# Side-chain swaps in a minibinder for a TPM domain-containing protein

Our target, a TPM domain-containing protein: MWVQIKRLFKHRWAEDSIRAVAPDAVLRLAQQVAGSERHHSGEIRLCIEAGLPNRYLLTTEGTHALVRRRAIDQFGELRVWDTEQNNGVLIYLLLAEHSIEVVADRGLNPHVSPEAWLAMVRRLSSALHEGQFEAGLTQAIEEVSAILRAHFALAEGAHNPNELPDTPLLR

Our starting minibinder, 84 residues long: RRERYREEDENGRERDVVEWYVVRGGDELVLVYAHWDDDDEFDRLFDRFEELVERGDPRDFDEIIDLLRRMRRVIEENARRLRQ

The two are predicted to dock like this:
Amino acid sequence: MWVQIKRLFKHRWAEDSIRAVAPDAVLRLAQQVAGSERHHSGEIRLCIEAGLPNRYLLTTEGTHALVRRRAIDQFGELRVWDTEQNNGVLIYLLLAEHSIEVVADRGLNPHVSPEAWLAMVRRLSSALHEGQFEAGLTQAIEEVSAILRAHFALAEGAHNPNELPDTPLLR
Amino acid sequence: RRERYREEDENGRERDVVEWYVVRGGDELVLVYAHWDDDDEFDRLFDRFEELVERGDPRDFDEIIDLLRRMRRVIEENARRLRQ
């Protein structure tokens, strides 16, 4: 009971506080993603949640397991898997738990080492710790964009077949 | 497999930074986890809040209300940092 009550405070108060926060930064990040997708066949999705739905808060699993499960659910629901070359990347943030989960589809495995993913996530984590939220995410999106341009470039005149909504989901 | 790295922030505190693992065999998603701040202050306040509520002593009521306000302020400060 107390674990669920603590999570309720963290997640509902985080949602309450985020309503007044920086939509301009989210818009700029969305524009960056959209601009990048003109140059590669992959999908980059940024999903920022202040807190989780209550149904997630009723469990006793540890925080990392909870964040991972939500990130996998969002990868599915946002259709990040739905690319021809299995080259979608989700950058998921859960503000209430100060957590990042990056989820990369299988098509990236031959091109990006585990160490490279770790280095990217460490850079993002350090920037967020220092309060550099937009700058950190801008860099992370560019790092993923550069990988996708290098290995999944669009042919001249082609369009990205995975034109799903690029707007970061802030909830 | 699972790897964990710790680093010191500018205030000398350690935090978990990066943890990753392969979810299932060689045809799998890669998931990389990091935690960019700790909840130590919130958790400390919540532990005290829980203690006082379970004691049920009416003389603690003002402290309980103060703990709720302090926990709320921790969350509000986290949100403020998003604007930077």

Let's look at the site. The binder's third strand pairs with the target strand running from H98 to A104. On one side, the binder's helices meet the target helix carrying W2, F9 and W13. On the other, its first two strands face target P114, W117 and L118.

All our structures are computed, and every verdict on binding is a prediction from a modeled interface, not a measurement. We compare each mutant with the parent sequence, meaning the best design so far.

## D27Q + L31W + F46D

Judged against the parent sequence, D27Q + L31W + F46D confers much weaker predicted binding. Binder F46 lay across target W2, I5, K6 and F9. Aspartate forms a salt bridge with K6 but abandons the hydrophobic residues, probably a poor trade. Binder W31 gains a hydrogen bond to target E101 and loses I72, while Q27 stays peripheral.

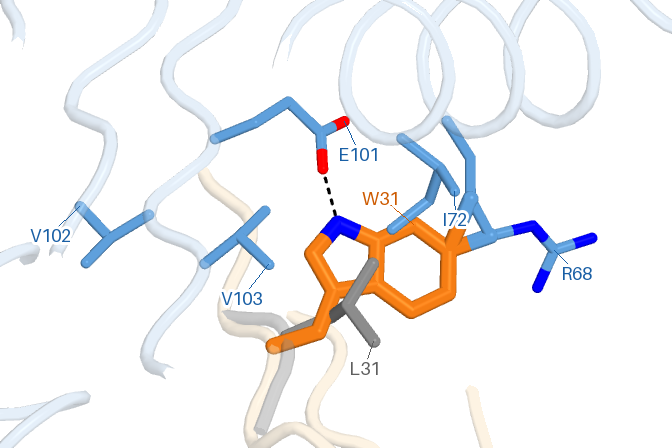
L31W beside target R68, I72, E101 and V103, with the old side chain gray, the new one orange and target residues blue. In every panel, a dashed line is a polar contact in that particular model; the discussion ignores those that don't recur across predictions.

## V32P + F42N + F49I

V32P + F42N + F49I leaves the binder's predicted hold looser. Binder F42 rested on target K6, K10 and W13, and F49 on W2 and F9; neither replacement keeps a steady contact. Binder P32 still pairs with target V102, although proline has no backbone NH to donate. Lost aromatic packing is a plausible cause.

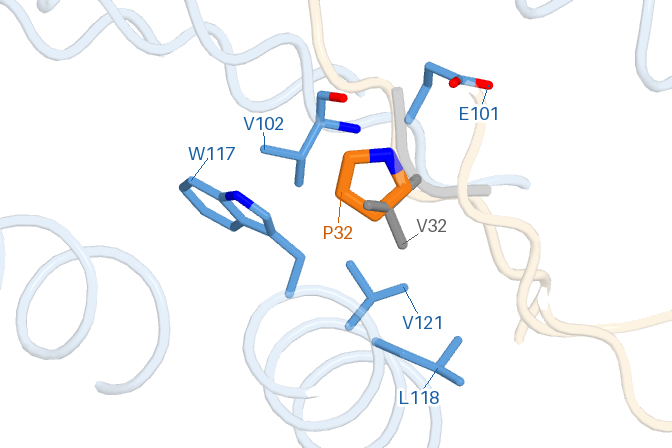
V32P with target V102, W117, L118 and V121.

## E3Q + E19M + D37N + M71K

The E3Q + E19M + D37N + M71K mutant shows greatly reduced binding in the model. Binder residue 19 gives up its hydrogen bond to target H64 and now meets P114 and L118, while binder V18 and W20 lose those partners. That suggests the second strand has shifted. Binder N37 and K71 keep their partners, and Q3 remains out of contact.

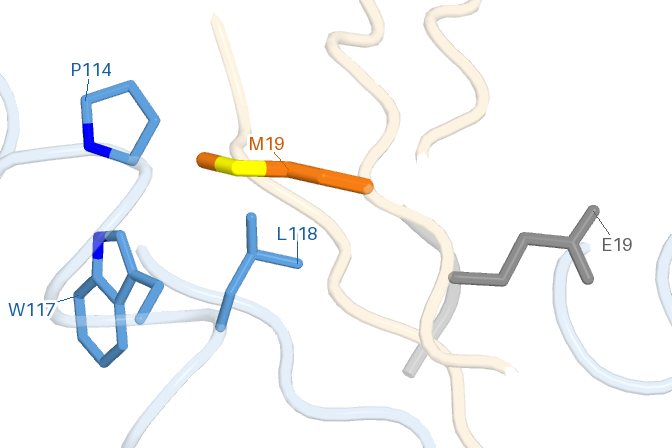
E19M near target P114, W117 and L118, with the old binder laid onto the new pose.

## V17Q + D39I + E54M

With V17Q + D39I + E54M, predicted binding worsens. Binder D39, in a loop, made a salt bridge to target K10 and a hydrogen bond to H98, and isoleucine can make neither. Binder M54 still lies against target W2 without the old hydrogen bond. Q17 reaches target H64, apparently too little to compensate.

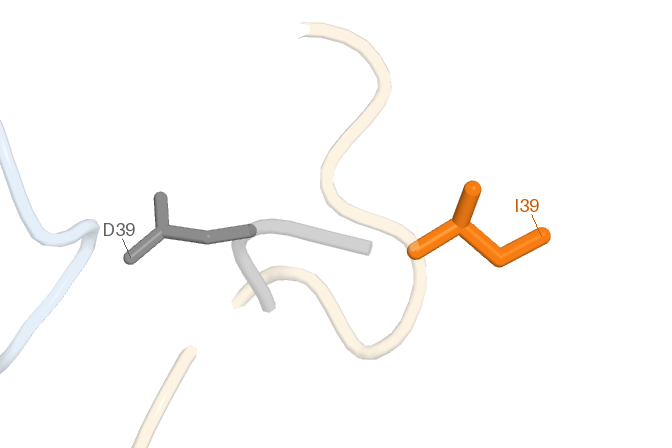
D39I, with the old binder laid onto the new pose and no target residue near enough to draw.

## E19Y + V30I + Y33F + R81K

Against the parent sequence, E19Y + V30I + Y33F + R81K confers sharply diminished predicted binding. Binder Y33 sat among target H64, V67 and E101 and hydrogen-bonded to S99. Without the hydroxyl, F33 turns up at distant target F9. The other swapped residues lose steady contact, including the backbone pairing of binder residue 30 with target A104. The binder seems to have moved, and we can't say which swap moved it.

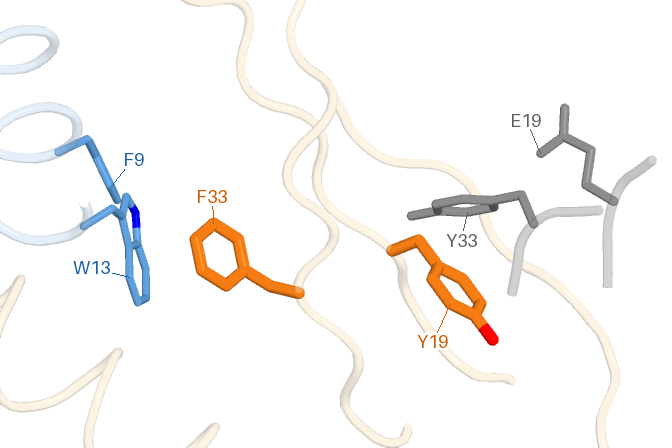
Y33F and E19Y, with target F9 and W13 drawn and the old binder laid onto the new pose.

## E28I + H35G + N78D

E28I + H35G + N78D leaves the modeled hold about as it was. Binder G35 loses the histidine's contacts with target E97 and H98, but its backbone bonds to S125. Binder D78 preserves the hydrogen bond to target H98, and I28 only grazes the surface around N109. The original side chains look dispensable.

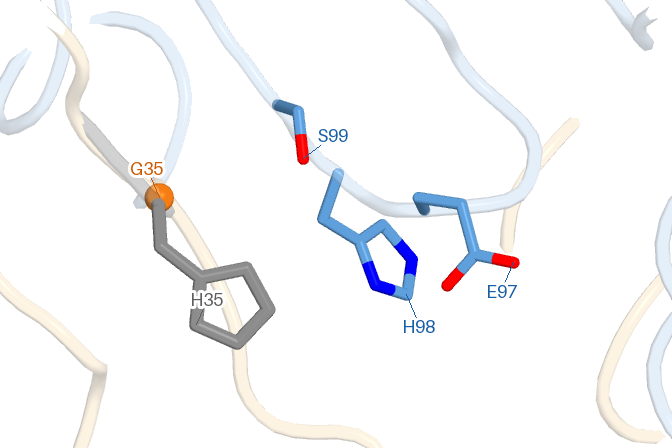
H35G beside target E97, H98 and S99.

## E19D + W20Y + V32L

The E19D + W20Y + V32L mutant shows essentially unchanged predicted binding. Binder D19, shorter but still acidic, keeps the hydrogen bond to target H64. L32 preserves strand pairing and hydrophobic contact with target W117 and V121. Binder Y20 lets go of target P114 at no evident cost.

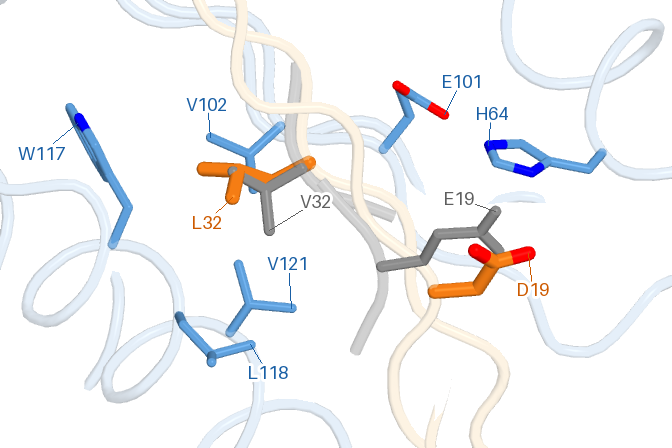
V32L and E19D with target H64, V102, W117 and V121.

## V32L + E54G + I75M

For V32L + E54G + I75M, computed binding holds about level. Binder L32 behaves as before, and flexible M75 covers target W13 and A14 while adding K10. Notice that G54 loses target W2 altogether. That points to D39I, more than E54M, as the likely trouble in our earlier mutant.

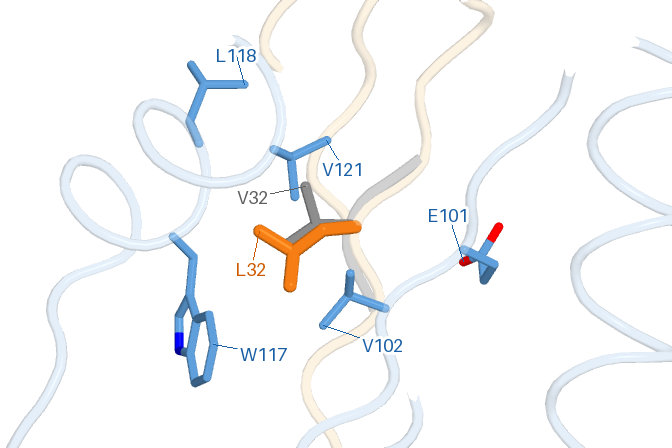
V32L among target V102, W117, L118 and V121.

## E3W + V30W + E50I

Relative to the parent sequence, E3W + V30W + E50I confers no real change in predicted binding. Binder W30 keeps its pairing with target A104 and extends from W117 to N109 and P114. Binder W3 also reaches P114, and I50 stays on target W2. There is room for bulk, but losses at binder E19, W20 and F49 may offset the gains.

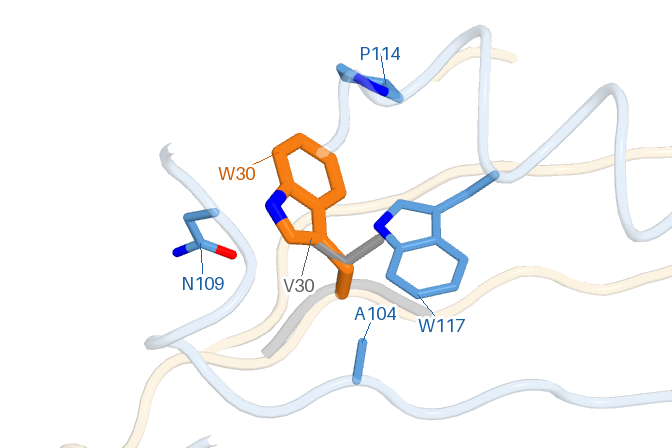
V30W with target A104, N109, P114 and W117.

## F46Y + V53E + I75A + L82A

F46Y + V53E + I75A + L82A leaves the predicted hold far looser. Binder Y46 trades packing on target W2 for a bond to its backbone, and E53 and F49 lose W2 too. The alanines still touch the target, A75 at K10 and W13 and A82 at L95 and F133, but offer less surface. Thinner hydrophobic coverage probably hurts.

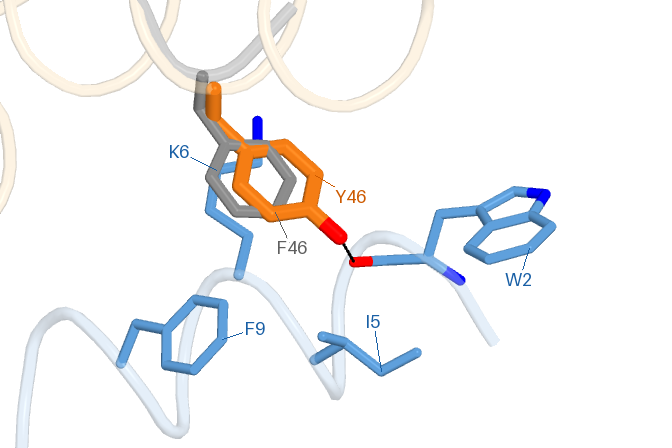
F46Y against target W2, I5, K6 and F9.

## E7P + V18Y + R81L

The E7P + V18Y + R81L mutant shows much the same modeled binding. Binder P7 drops the salt bridge to target R122, but Y18 now lies against R122 as well as L118. Binder L81 exchanges a backbone bond at target H129 for contact with G131 and F133. These polar links appear replaceable.

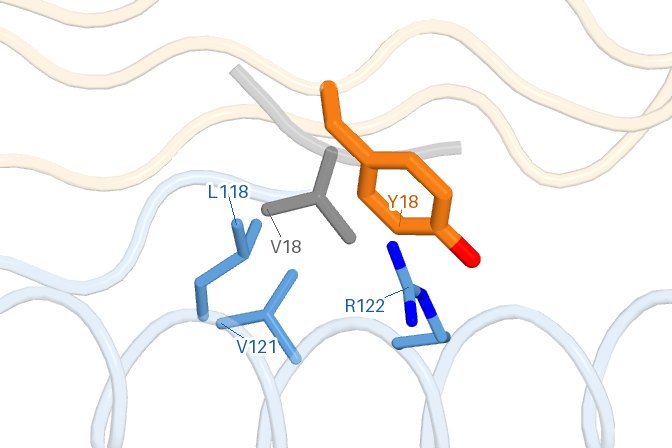
V18Y near target L118, V121 and R122.

## E7D + E28D + W36L + F42L

With E7D + E28D + W36L + F42L, predicted binding falls steeply. Binder W36 filled a pocket lined by target L93, L95, I100 and L128; leucine no longer reaches L93 or L95. Binder L42 keeps target K10 but loses K6 and W13. D28 retains its bond to target N109, and D7 loses R122, a loss tolerated before. The missing rings are our likeliest explanation.

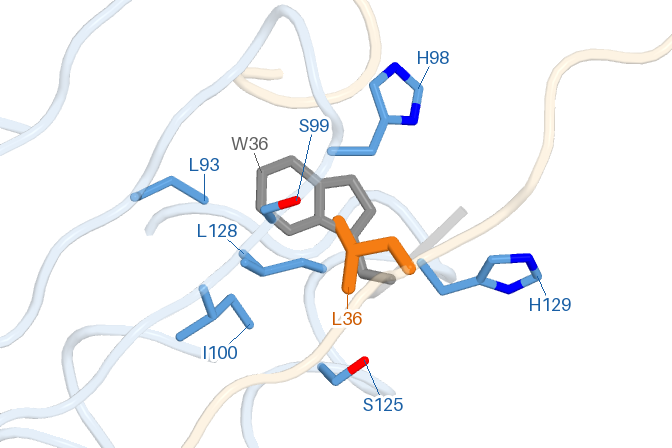
W36L among target L93, H98, I100, S125 and L128.

## Y5F + Y21N + H35R

Judged against the parent sequence, Y5F + Y21N + H35R confers improved predicted binding. Binder R35 keeps the bond to target E97's backbone and adds a salt bridge to its side chain, plus a backbone bond to S125. Meanwhile F5 leaves target L118, and N21 loses the bond to R68. Charge pairing may help, though no mutant isolates it. This becomes our parent sequence.

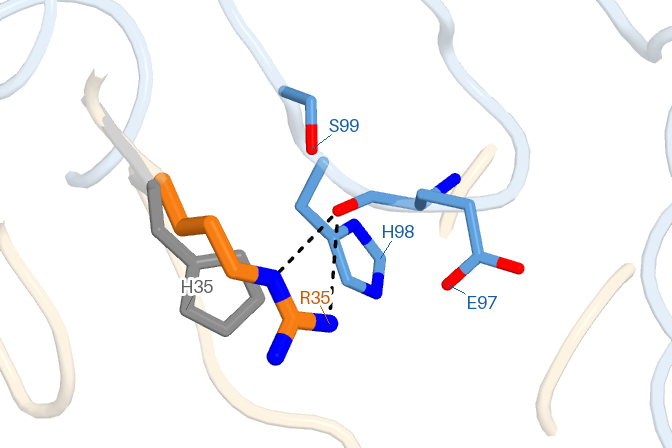
H35R beside target E97, H98 and S99.

## R4Y + D16L + V18L + D27R

R4Y + D16L + V18L + D27R leaves the predicted hold tighter. In the parent sequence, binder positions 4, 16 and 18 had no steady contact. Now Y4 meets target P114 and L118 and hydrogen-bonds to E115. L16 covers target L118, V121 and R122, and L18 covers P114, W117 and L118, while R27 just brushes R106. Burying this largely hydrophobic helix face plausibly explains the gain, and we carry all four swaps forward.

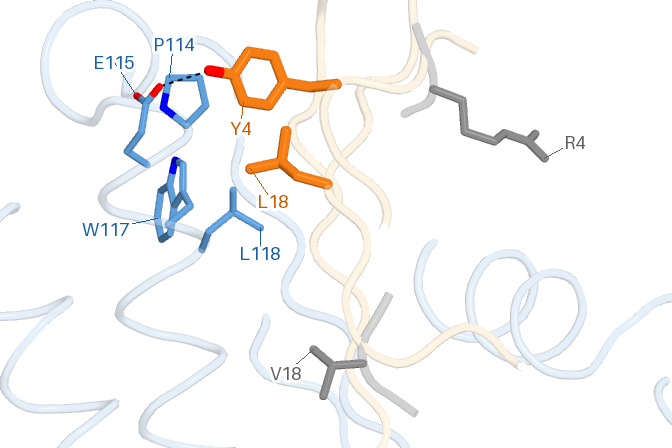
R4Y and V18L at target P114, E115, W117 and L118, with the old binder laid onto the new pose.

## F5Y + L68M + R83N

The F5Y + L68M + R83N mutant shows about the same predicted binding. Either ring at binder position 5 rests on target L118. Binder M68 eases off target F9 as M71 takes it up. N83 keeps the bond to target A20's backbone and adds A22. These look like even exchanges.

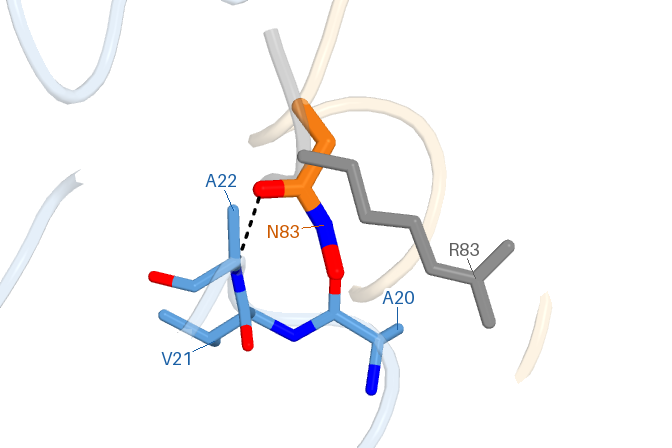
R83N with target A20, V21 and A22.

## A34K + F42L + I75M + N78I

For A34K + F42L + I75M + N78I, predicted binding is far worse. The model cannot place this binder reliably, so we have no new contacts to read. Binder A34 sat against target I100 within the strand pairing, where a long, charged lysine may not fit. F42L again removes a ring, and N78I removes a polar neighbor of target H98. I75M was tolerated earlier.

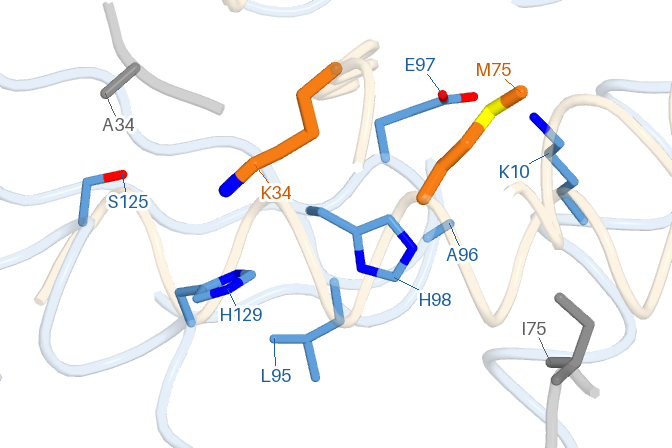
A34K and I75M near target K10, L95, E97 and H98, with the mutant laid onto the earlier design's pose.

## What this target wants

Our best design combines Y5F + Y21N + H35R with R4Y + D16L + V18L + D27R: RREYFREEDENGRERLVLEWNVVRGGRELVLVYARWDDDDEFDRLFDRFEELVERGDPRDFDEIIDLLRRMRRVIEENARRLRQ

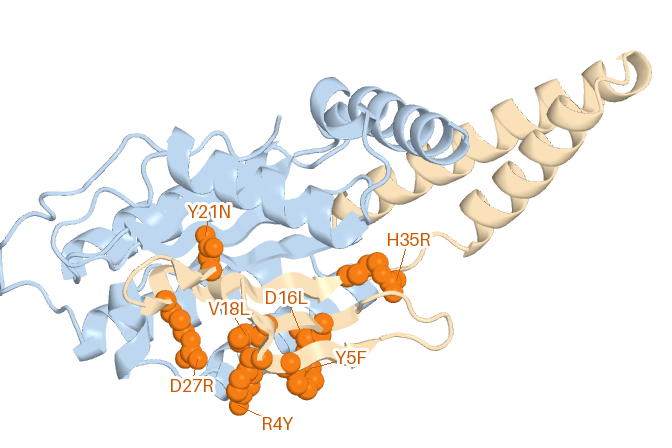
The final complex, with the target pale blue, the binder pale orange and side chains that differ from the start as orange spheres.

Its interface is modeled with confidence, and its predicted binding beats the start. Because swaps came in groups, our lessons about single positions are inferences.

The predictions favor intact strand pairing through binder positions 30, 32 and 34. Valine or tryptophan fits at 30, and valine or leucine at 32; keep L31, Y33 and the small A34. They favor tryptophan at 36 for the pocket, phenylalanines at 42, 46 and 49 against the target's first helix, and substantial hydrophobic side chains at 75 and 82.

They also favor covering target P114 through V121 with binder Y4, L16 and L18, and keeping acids at binder 19 and 39. Arginine suits binder 35, although its salt bridge is absent from the final model.

Finally, the predictions argue against shrinking the anchoring rings, putting charge into hydrophobic contacts, and crowding the paired strand with lysine or proline.